# Recognition of a MerR-family regulator by a nanobody

Target, a MerR-family transcriptional regulator from Phyllobacteriaceae (possibly a single domain): MDADIARVTSGTPVRRTAPKQLSYIRIGELAREFDVTLRTLRFYEDKGLLRPKRKGLTRLYSEKDRERLRIILRGRKIGFPLRDMKQILDLYGSTTVSAPQVRTFLQKAKKQMDWLEQQHKEIEEAAKELSDMVRDLRNRLGHDKPAFARQVTASN

Starting nanobody: QVQLQESGGGTVQPGGSLKLSCSAAPEKGIIILAMGWFRQAPGQEREFVAGILLLFGITYYADSVKGRFTISRDNAMNAVYLQMNSVKAEDTAVYYCAAGLNGLLVTNPEEYNYWGQGTQVTVSS

Folding the sequences together gives this model.
Amino acid sequence: MDADIARVTSGTPVRRTAPKQLSYIRIGELAREFDVTLRTLRFYEDKGLLRPKRKGLTRLYSEKDRERLRIILRGRKIGFPLRDMKQILDLYGSTTVSAPQVRTFLQKAKKQMDWLEQQHKEIEEAAKELSDMVRDLRNRLGHDKPAFARQVTASN
Amino acid sequence: QVQLQESGGGTVQPGGSLKLSCSAAPEKGIIILAMGWFRQAPGQEREFVAGILLLFGITYYADSVKGRFTISRDNAMNAVYLQMNSVKAEDTAVYYCAAGLNGLLVTNPEEYNYWGQGTQVTVSS
């Protein structure tokens, strides 16, 4: 409930009236809200993805920084490289958005889709290998006779 | 310039459902990255209802509608929808669609560049 973050900042008071304007939070609160480490937040700052305001040694994160982090985390979950995340954030933070910028990101998104499809295929193959191993280990535990050789699904 | 057209308003009984639609017709070269729904009851300020960041489909809801309303989009048509379920008398208001070019704070009306004319929703017992 520390909605009074401005009272801890250096000397410029912010009124405690209705949800006004610049609601800043500190790095620890941001980390807890998004369930990330302090190191992760500093890393994103070092990469230019987050740009907190500084008051002395204290980092102050705005509502816009919270939304930038939300976008970063969603895109990282999909697997976008940090460079691509910066491009996405520039679309939302720019005073101009152009069709060429969107088309460029579309190309990167298609690349990421192809990569995800390849990873999915590899995971399916690994799961099949493990399934075969589990079956073989069960048979070796001496429950009996050779298991039936059953030809099912070729992934090809 | 972006033309926004809301539809789907009307009268609904408490506990009922209603679906609002908003289509955007942006001029060539204009890219919309956020859309939202706001509402205004007589004598009250316009308040945020639901919004969406279009690139990743990240949705936001006012606490008063969370769990009852769902915002969704149709990427092919530059359209968003507001599914209103379990409506209450306090949902009675004029509902406005808004579109933003690059706003990050979908709950903040100042982040939206274009607004529709509004559609009336009335929840009557």

The site comprised helical stretches of the target from Glu63 to Gly75, Ile88 to Gly93 and Ala99 to Phe105, plus the loop from Ser94 to Ser98. Initially, the nanobody's CDR1 lay against target Leu91, Tyr92, Val97 and Val102. CDR2 covered Ile71, Arg74 and their neighbors, while CDR3 reached Glu63, Lys64 and Arg68. Both also touched Tyr92.

All structures and binding effects were predicted from computer models of the interface, not measured. Each variant was made from and compared with the incumbent, the best design up to that point. Numbering is sequential along each chain, rather than by an antibody scheme.

## 1. L33F+L55G+Y60W

Predicted affinity fell sharply. Binder Leu33 (CDR1) and Leu55 (CDR2) had packed against target Tyr92, and Tyr60 (CDR2) had hydrogen-bonded to target Glu67. The variant could not be placed reliably, and no single mutation could be blamed. The starting design remained the incumbent.

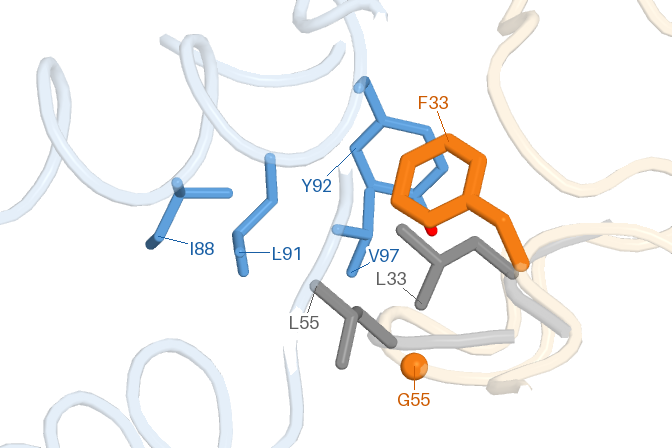
L33F and L55G laid onto the earlier pose near target Ile88, Leu91, Tyr92 and Val97, with old side chains gray, new ones orange and target residues blue. These views use one predicted model apiece and draw its polar contacts as dashes; the text follows the consensus of the predictions, so the two can differ.

## 2. L33N+I58T+T107R

This combination was computed to be strongly unfavorable and was dropped. Binder Leu33 had rested on target Leu91 and Tyr92, and Ile58 (CDR2) on Ile71 and Arg74, whereas Thr107 (CDR3) had no consistent partner. Making two greasy contact residues polar may have been costly, but the model gave no trustworthy pose.

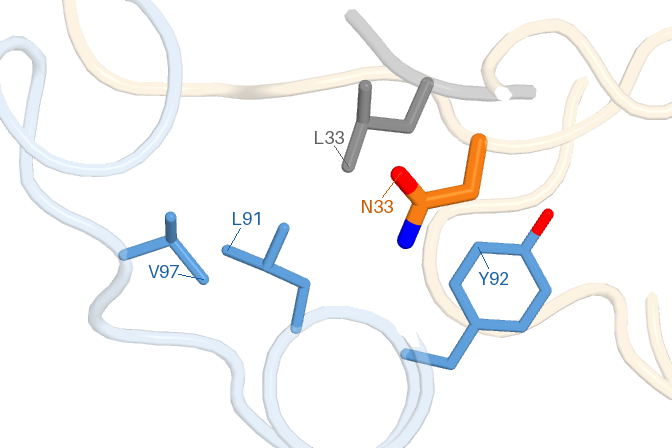
L33N beside target Leu91, Tyr92 and Val97.

## 3. N102R

The predicted effect was negative, and the incumbent stood. In CDR3, Asn102 had packed on target Tyr92 and hydrogen-bonded to the backbone of target Ser94. Long, charged arginine may not fit so close to the target's main chain, although its placement was uncertain.

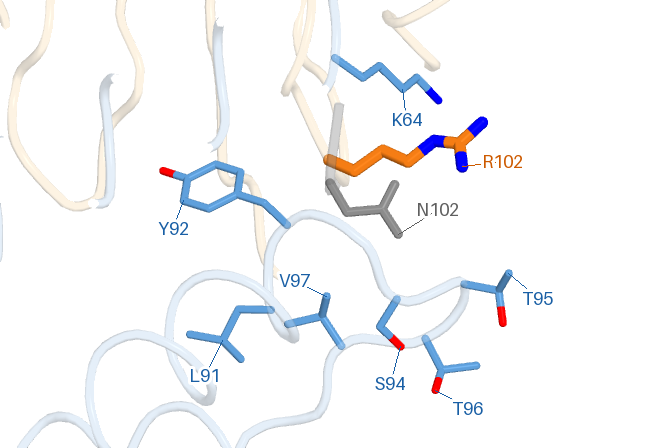
N102R laid onto the earlier pose near target Tyr92, Ser94 and Thr95.

## 4. L105G

Predicted affinity rose, and this variant became the incumbent. Leu105 in CDR3 had leaned on target Glu63 and Lys64, charged partners for a hydrocarbon side chain. With glycine there, the pose shifted: the backbones of binder Gly105 and Val106 hydrogen-bonded to target Glu67, and binder Leu104 packed on Lys64.

Removing the side chain probably let the loop settle against the carboxylate. This apparently outweighed the losses, which included the hydrogen bonds from binder Tyr60 to Glu67 and from the Leu33 backbone to Tyr92.

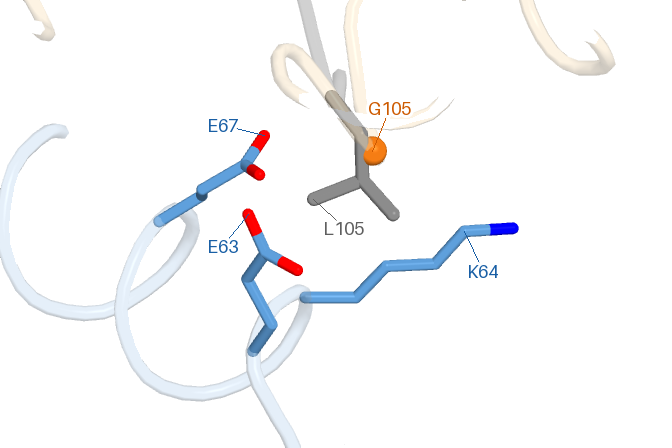
L105G with target Glu63, Lys64 and Glu67.

## 5. L54H

Predicted affinity was essentially unchanged, so the incumbent stayed. Leu54 in CDR2 had only grazed target Tyr92, whereas histidine formed a backbone hydrogen bond with it. Gains elsewhere came with losses, including the hydrogen bond from binder Thr107 to target Glu63, and these may have canceled out.

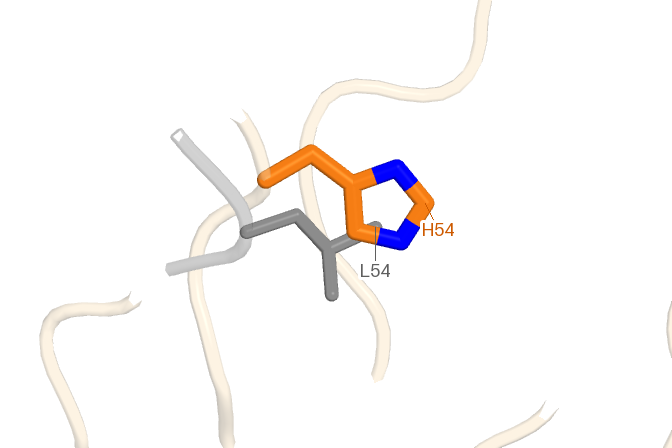
L54H, with no target residue near enough to be drawn.

## 6. L33I

The mutation was computed to be neutral and was not kept. In a shifted pose, binder Ile33 touched target Leu91 and Val97 as well as leucine's partner, Tyr92, while binder Leu104 lost its hold on Tyr92. Either aliphatic isomer seemed to suit this hydrophobic patch.

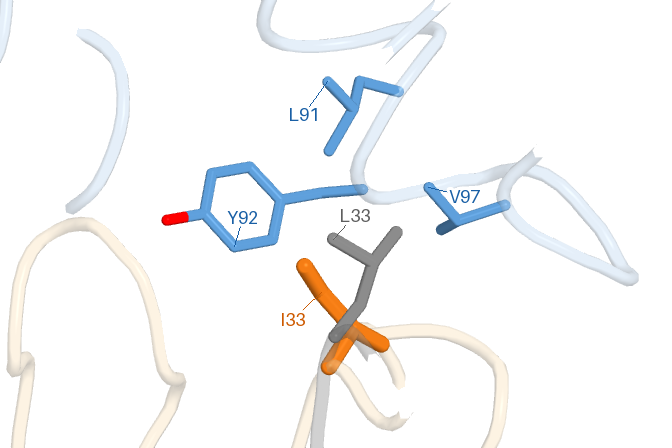
L33I against target Leu91, Tyr92 and Val97.

## 7. L33Y

The predicted effect was strongly negative, and binder Leu33 was retained. Its packing on target Tyr92 gave way to an unresolved pose. Since isoleucine was tolerated and the variants carrying phenylalanine or asparagine fared badly, the position probably favors a medium-sized aliphatic group, though those two came with other mutations.

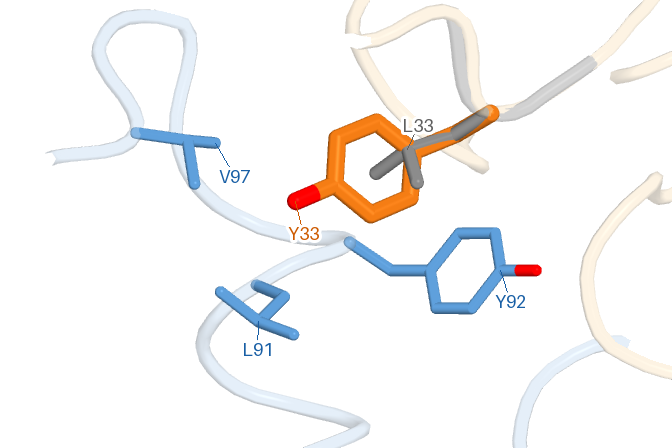
L33Y laid onto the earlier pose near target Leu91, Tyr92 and Val97.

## 8. L55F

This mutation was computed to be favorable and was carried forward. Leu55 in CDR2 had packed on target Tyr92; phenylalanine kept that packing and also reached target Phe105. Binder Phe56 gained contact with both rings, and binder Leu54 now made the backbone hydrogen bond to Tyr92 in place of residue 55. A broader, flatter side chain plausibly helped to complete an aromatic cluster.

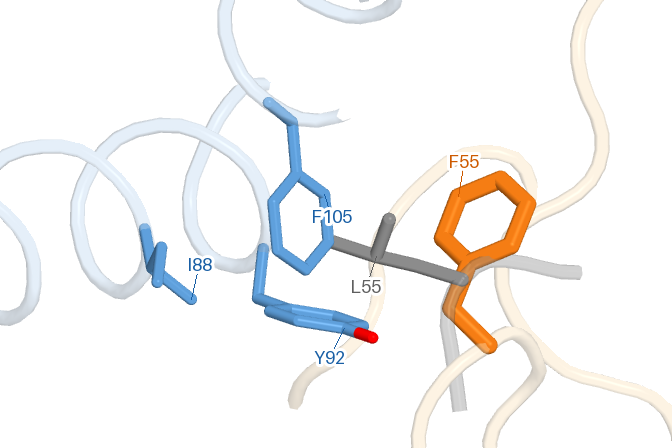
L55F among target Ile88, Tyr92 and Phe105.

## 9. V106E

Predicted affinity fell steeply, leaving the incumbent in place. Val106 in CDR3 had packed on target Glu67 and hydrogen-bonded to it through the backbone. No dependable pose emerged, but repulsion between adjacent carboxylates is a likely cause.

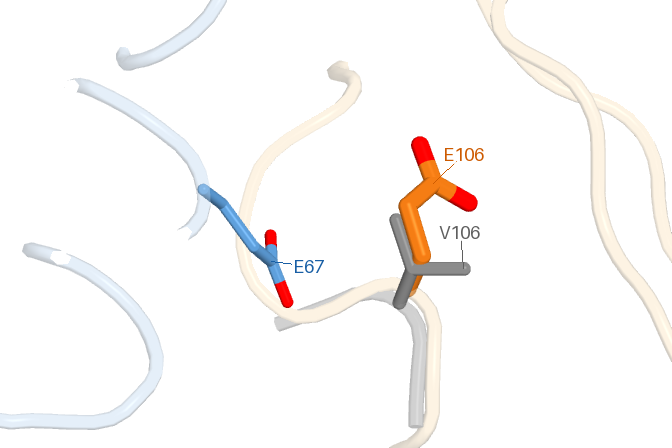
V106E next to target Glu67.

## 10. L54H+F56M+N102S

The predicted effect was positive, and all three mutations entered the incumbent. Binder His54 kept leucine's backbone hydrogen bond to target Tyr92. Met56 gave up phenylalanine's packing on target Ile71, Gly75, Ile78, Phe80 and Ile88, but held Arg74, Tyr92 and Phe105 and added a backbone hydrogen bond to Tyr92. Binder Ser102 hydrogen-bonded to the backbone of Tyr92, which asparagine by then had merely brushed.

The pose shifted, bringing binder Phe55 onto target Leu91 and Val102. Flexible methionine and small serine may have allowed a closer fit. L54H had been neutral in an earlier background, but the gain could not be assigned to any one mutation.

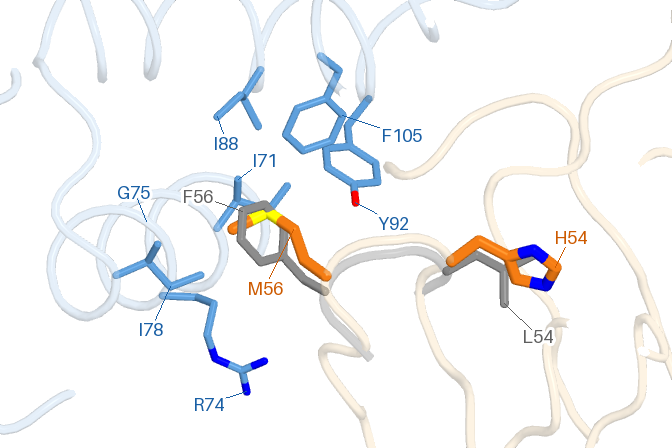
F56M and L54H with target Ile71, Arg74, Ile88, Tyr92 and Phe105.

## 11. G57Y

Predicted affinity held steady, and glycine stayed. Gly57 in CDR2 had scarcely met target Arg74. Tyrosine made a backbone hydrogen bond to it, but binder Met56 lost its own, so the bond seemed simply to move along the loop.

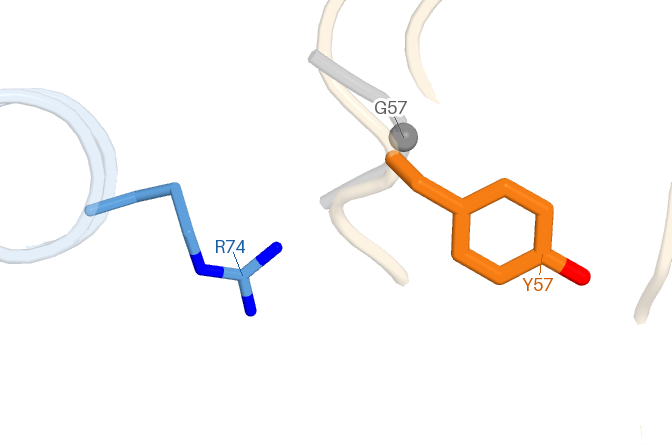
G57Y beside target Arg74.

## 12. I58Y

This mutation was computed to be highly unfavorable and was discarded. Binder Ile58 had nestled against target Arg70, Ile71 and Arg74, where arginine stems can extend a hydrophobic surface. A rigid ring may have been too large there, though the variant's pose was unreliable.

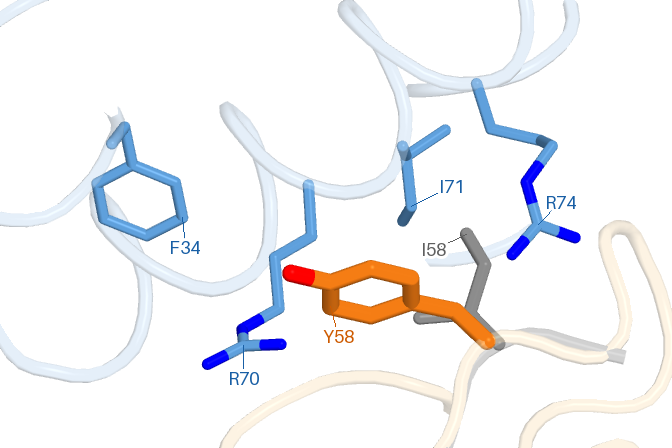
I58Y laid onto the earlier pose near target Arg70, Ile71 and Arg74.

## 13. G103M

Predicted affinity fell a long way, and the incumbent was kept. Gly103 in CDR3 had formed a main-chain hydrogen bond with the backbone of target Tyr92. The variant had no credible pose; so close an approach may leave no room for methionine, or require a backbone conformation peculiar to glycine.

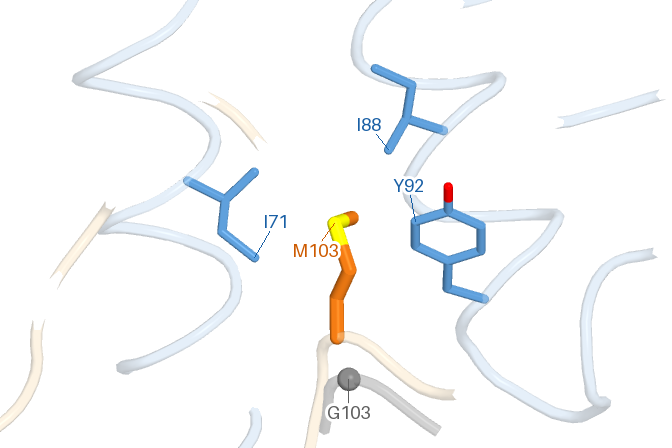
G103M near target Ile71, Ile88 and Tyr92.

## 14. V106I

The predicted effect was negligible, and valine remained. Binder Ile106 reproduced both the packing and the backbone hydrogen bond with target Glu67. Unlike glutamate, it preserved an uncharged, branched side chain, which was apparently enough.

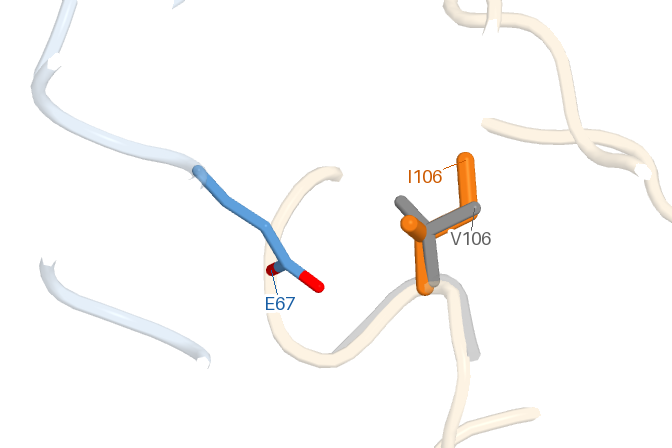
V106I against target Glu67.

## 15. I58W

Here the predicted effect was strongly negative, and the mutation was set aside. Binder Trp58 kept target Ile71 and Arg74, left Arg70, and reached Gly75 and Ile78. The pose shifted, and despite new contacts elsewhere, binder Met56 lost Arg74 and binder Leu104 lost Lys64. Together with I58Y, this suggested that a large ring here disturbs the surrounding fit.

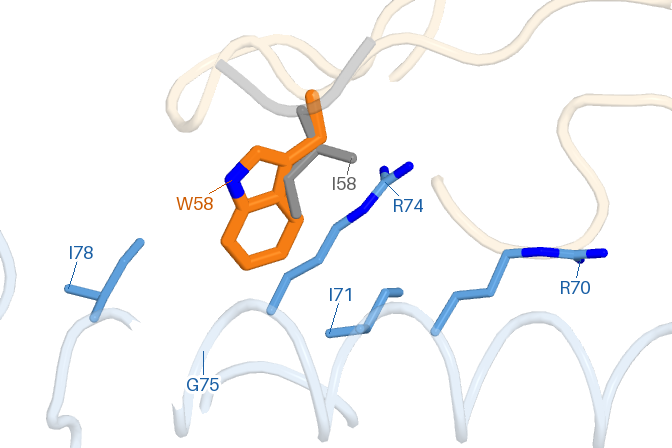
I58W with target Arg70, Ile71, Arg74, Gly75 and Ile78.

## 16. I31V

The mutation was computed to make little difference and was not adopted. Ile31 in CDR1 had touched target Val97 and Val102, while the shorter valine reached only Val97. The lost contact presumably contributed little.

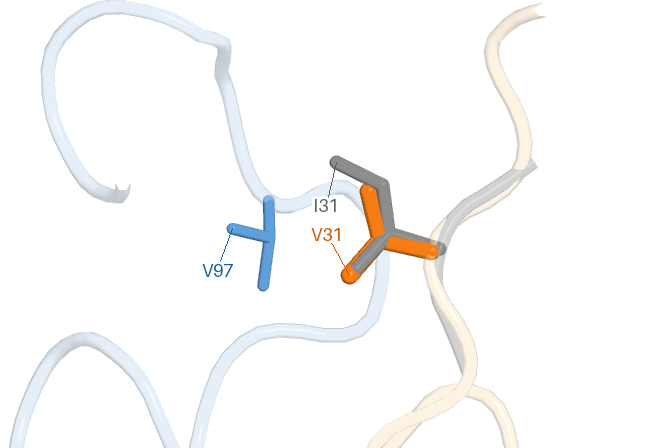
I31V beside target Val97, with the old binder laid onto the new pose.

## 17. F55I+Y60F+L104S

Predicted affinity fell markedly, and the incumbent survived. Binder Phe55 had packed on target Leu91, Val102 and Phe105, Tyr60 on Glu67 and Arg70, and Leu104 on Lys64, Arg68 and Gly93. Shrinking all three may have removed too much packing, but the pose was uncertain and their effects were inseparable.

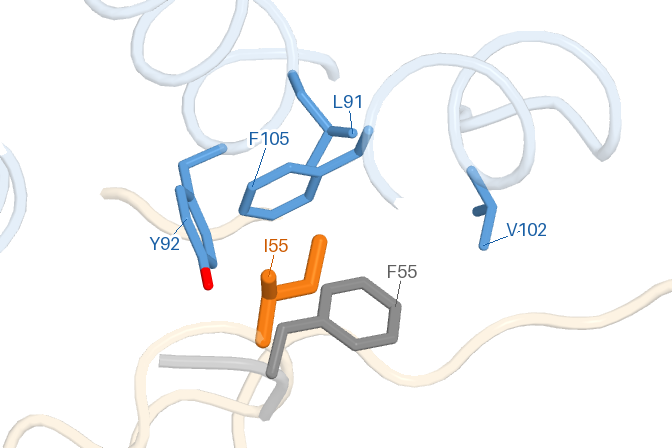
F55I laid onto the earlier pose near target Leu91, Tyr92, Val102 and Phe105.

## What the target favors

The best design was variant 10, which carried L54H+L55F+F56M+N102S+L105G relative to the start. Its predicted affinity was far higher, and its interface was modelled with confidence.

Final nanobody: QVQLQESGGGTVQPGGSLKLSCSAAPEKGIIILAMGWFRQAPGQEREFVAGILHFMGITYYADSVKGRFTISRDNAMNAVYLQMNSVKAEDTAVYYCAAGLSGLGVTNPEEYNYWGQGTQVTVSS

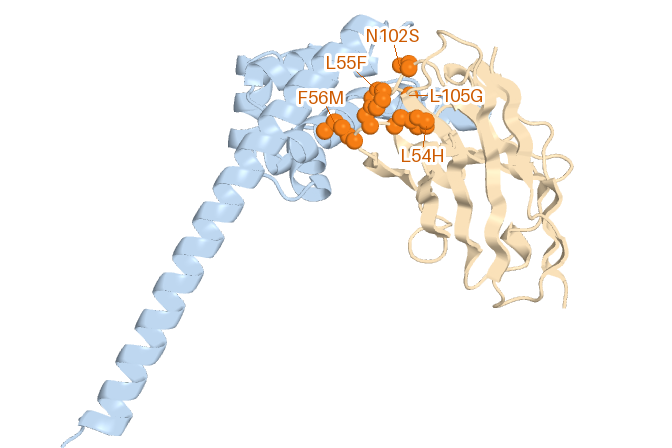
The final complex, with the target pale blue, the binder pale orange and the side chains that differ from the start as orange spheres.

The predictions favored an interface centered on target Tyr92, with packing from binder Leu33, Leu53 and Met56 and hydrogen bonds from Ser102 and the backbones of His54, Met56 and Gly103. The neighboring hydrophobic surface suited leucine or isoleucine at binder position 33 and phenylalanine at 55, while position 31 accepted isoleucine or valine. The helix bearing target Ile71 and Arg74 preferred compact isoleucine at binder position 58.

In CDR3, the predictions favored glycine at 103 and 105 and valine or isoleucine at 106, letting the main chain meet target Tyr92 and Glu67. Binder Tyr60, Leu104 and the salt bridge from Glu111 to target Lys64 completed the interface, though none was tested alone. The changes to avoid, by these predictions, were large rings at binder positions 33 and 58, long side chains at 102 and 103, and a negative charge at 106.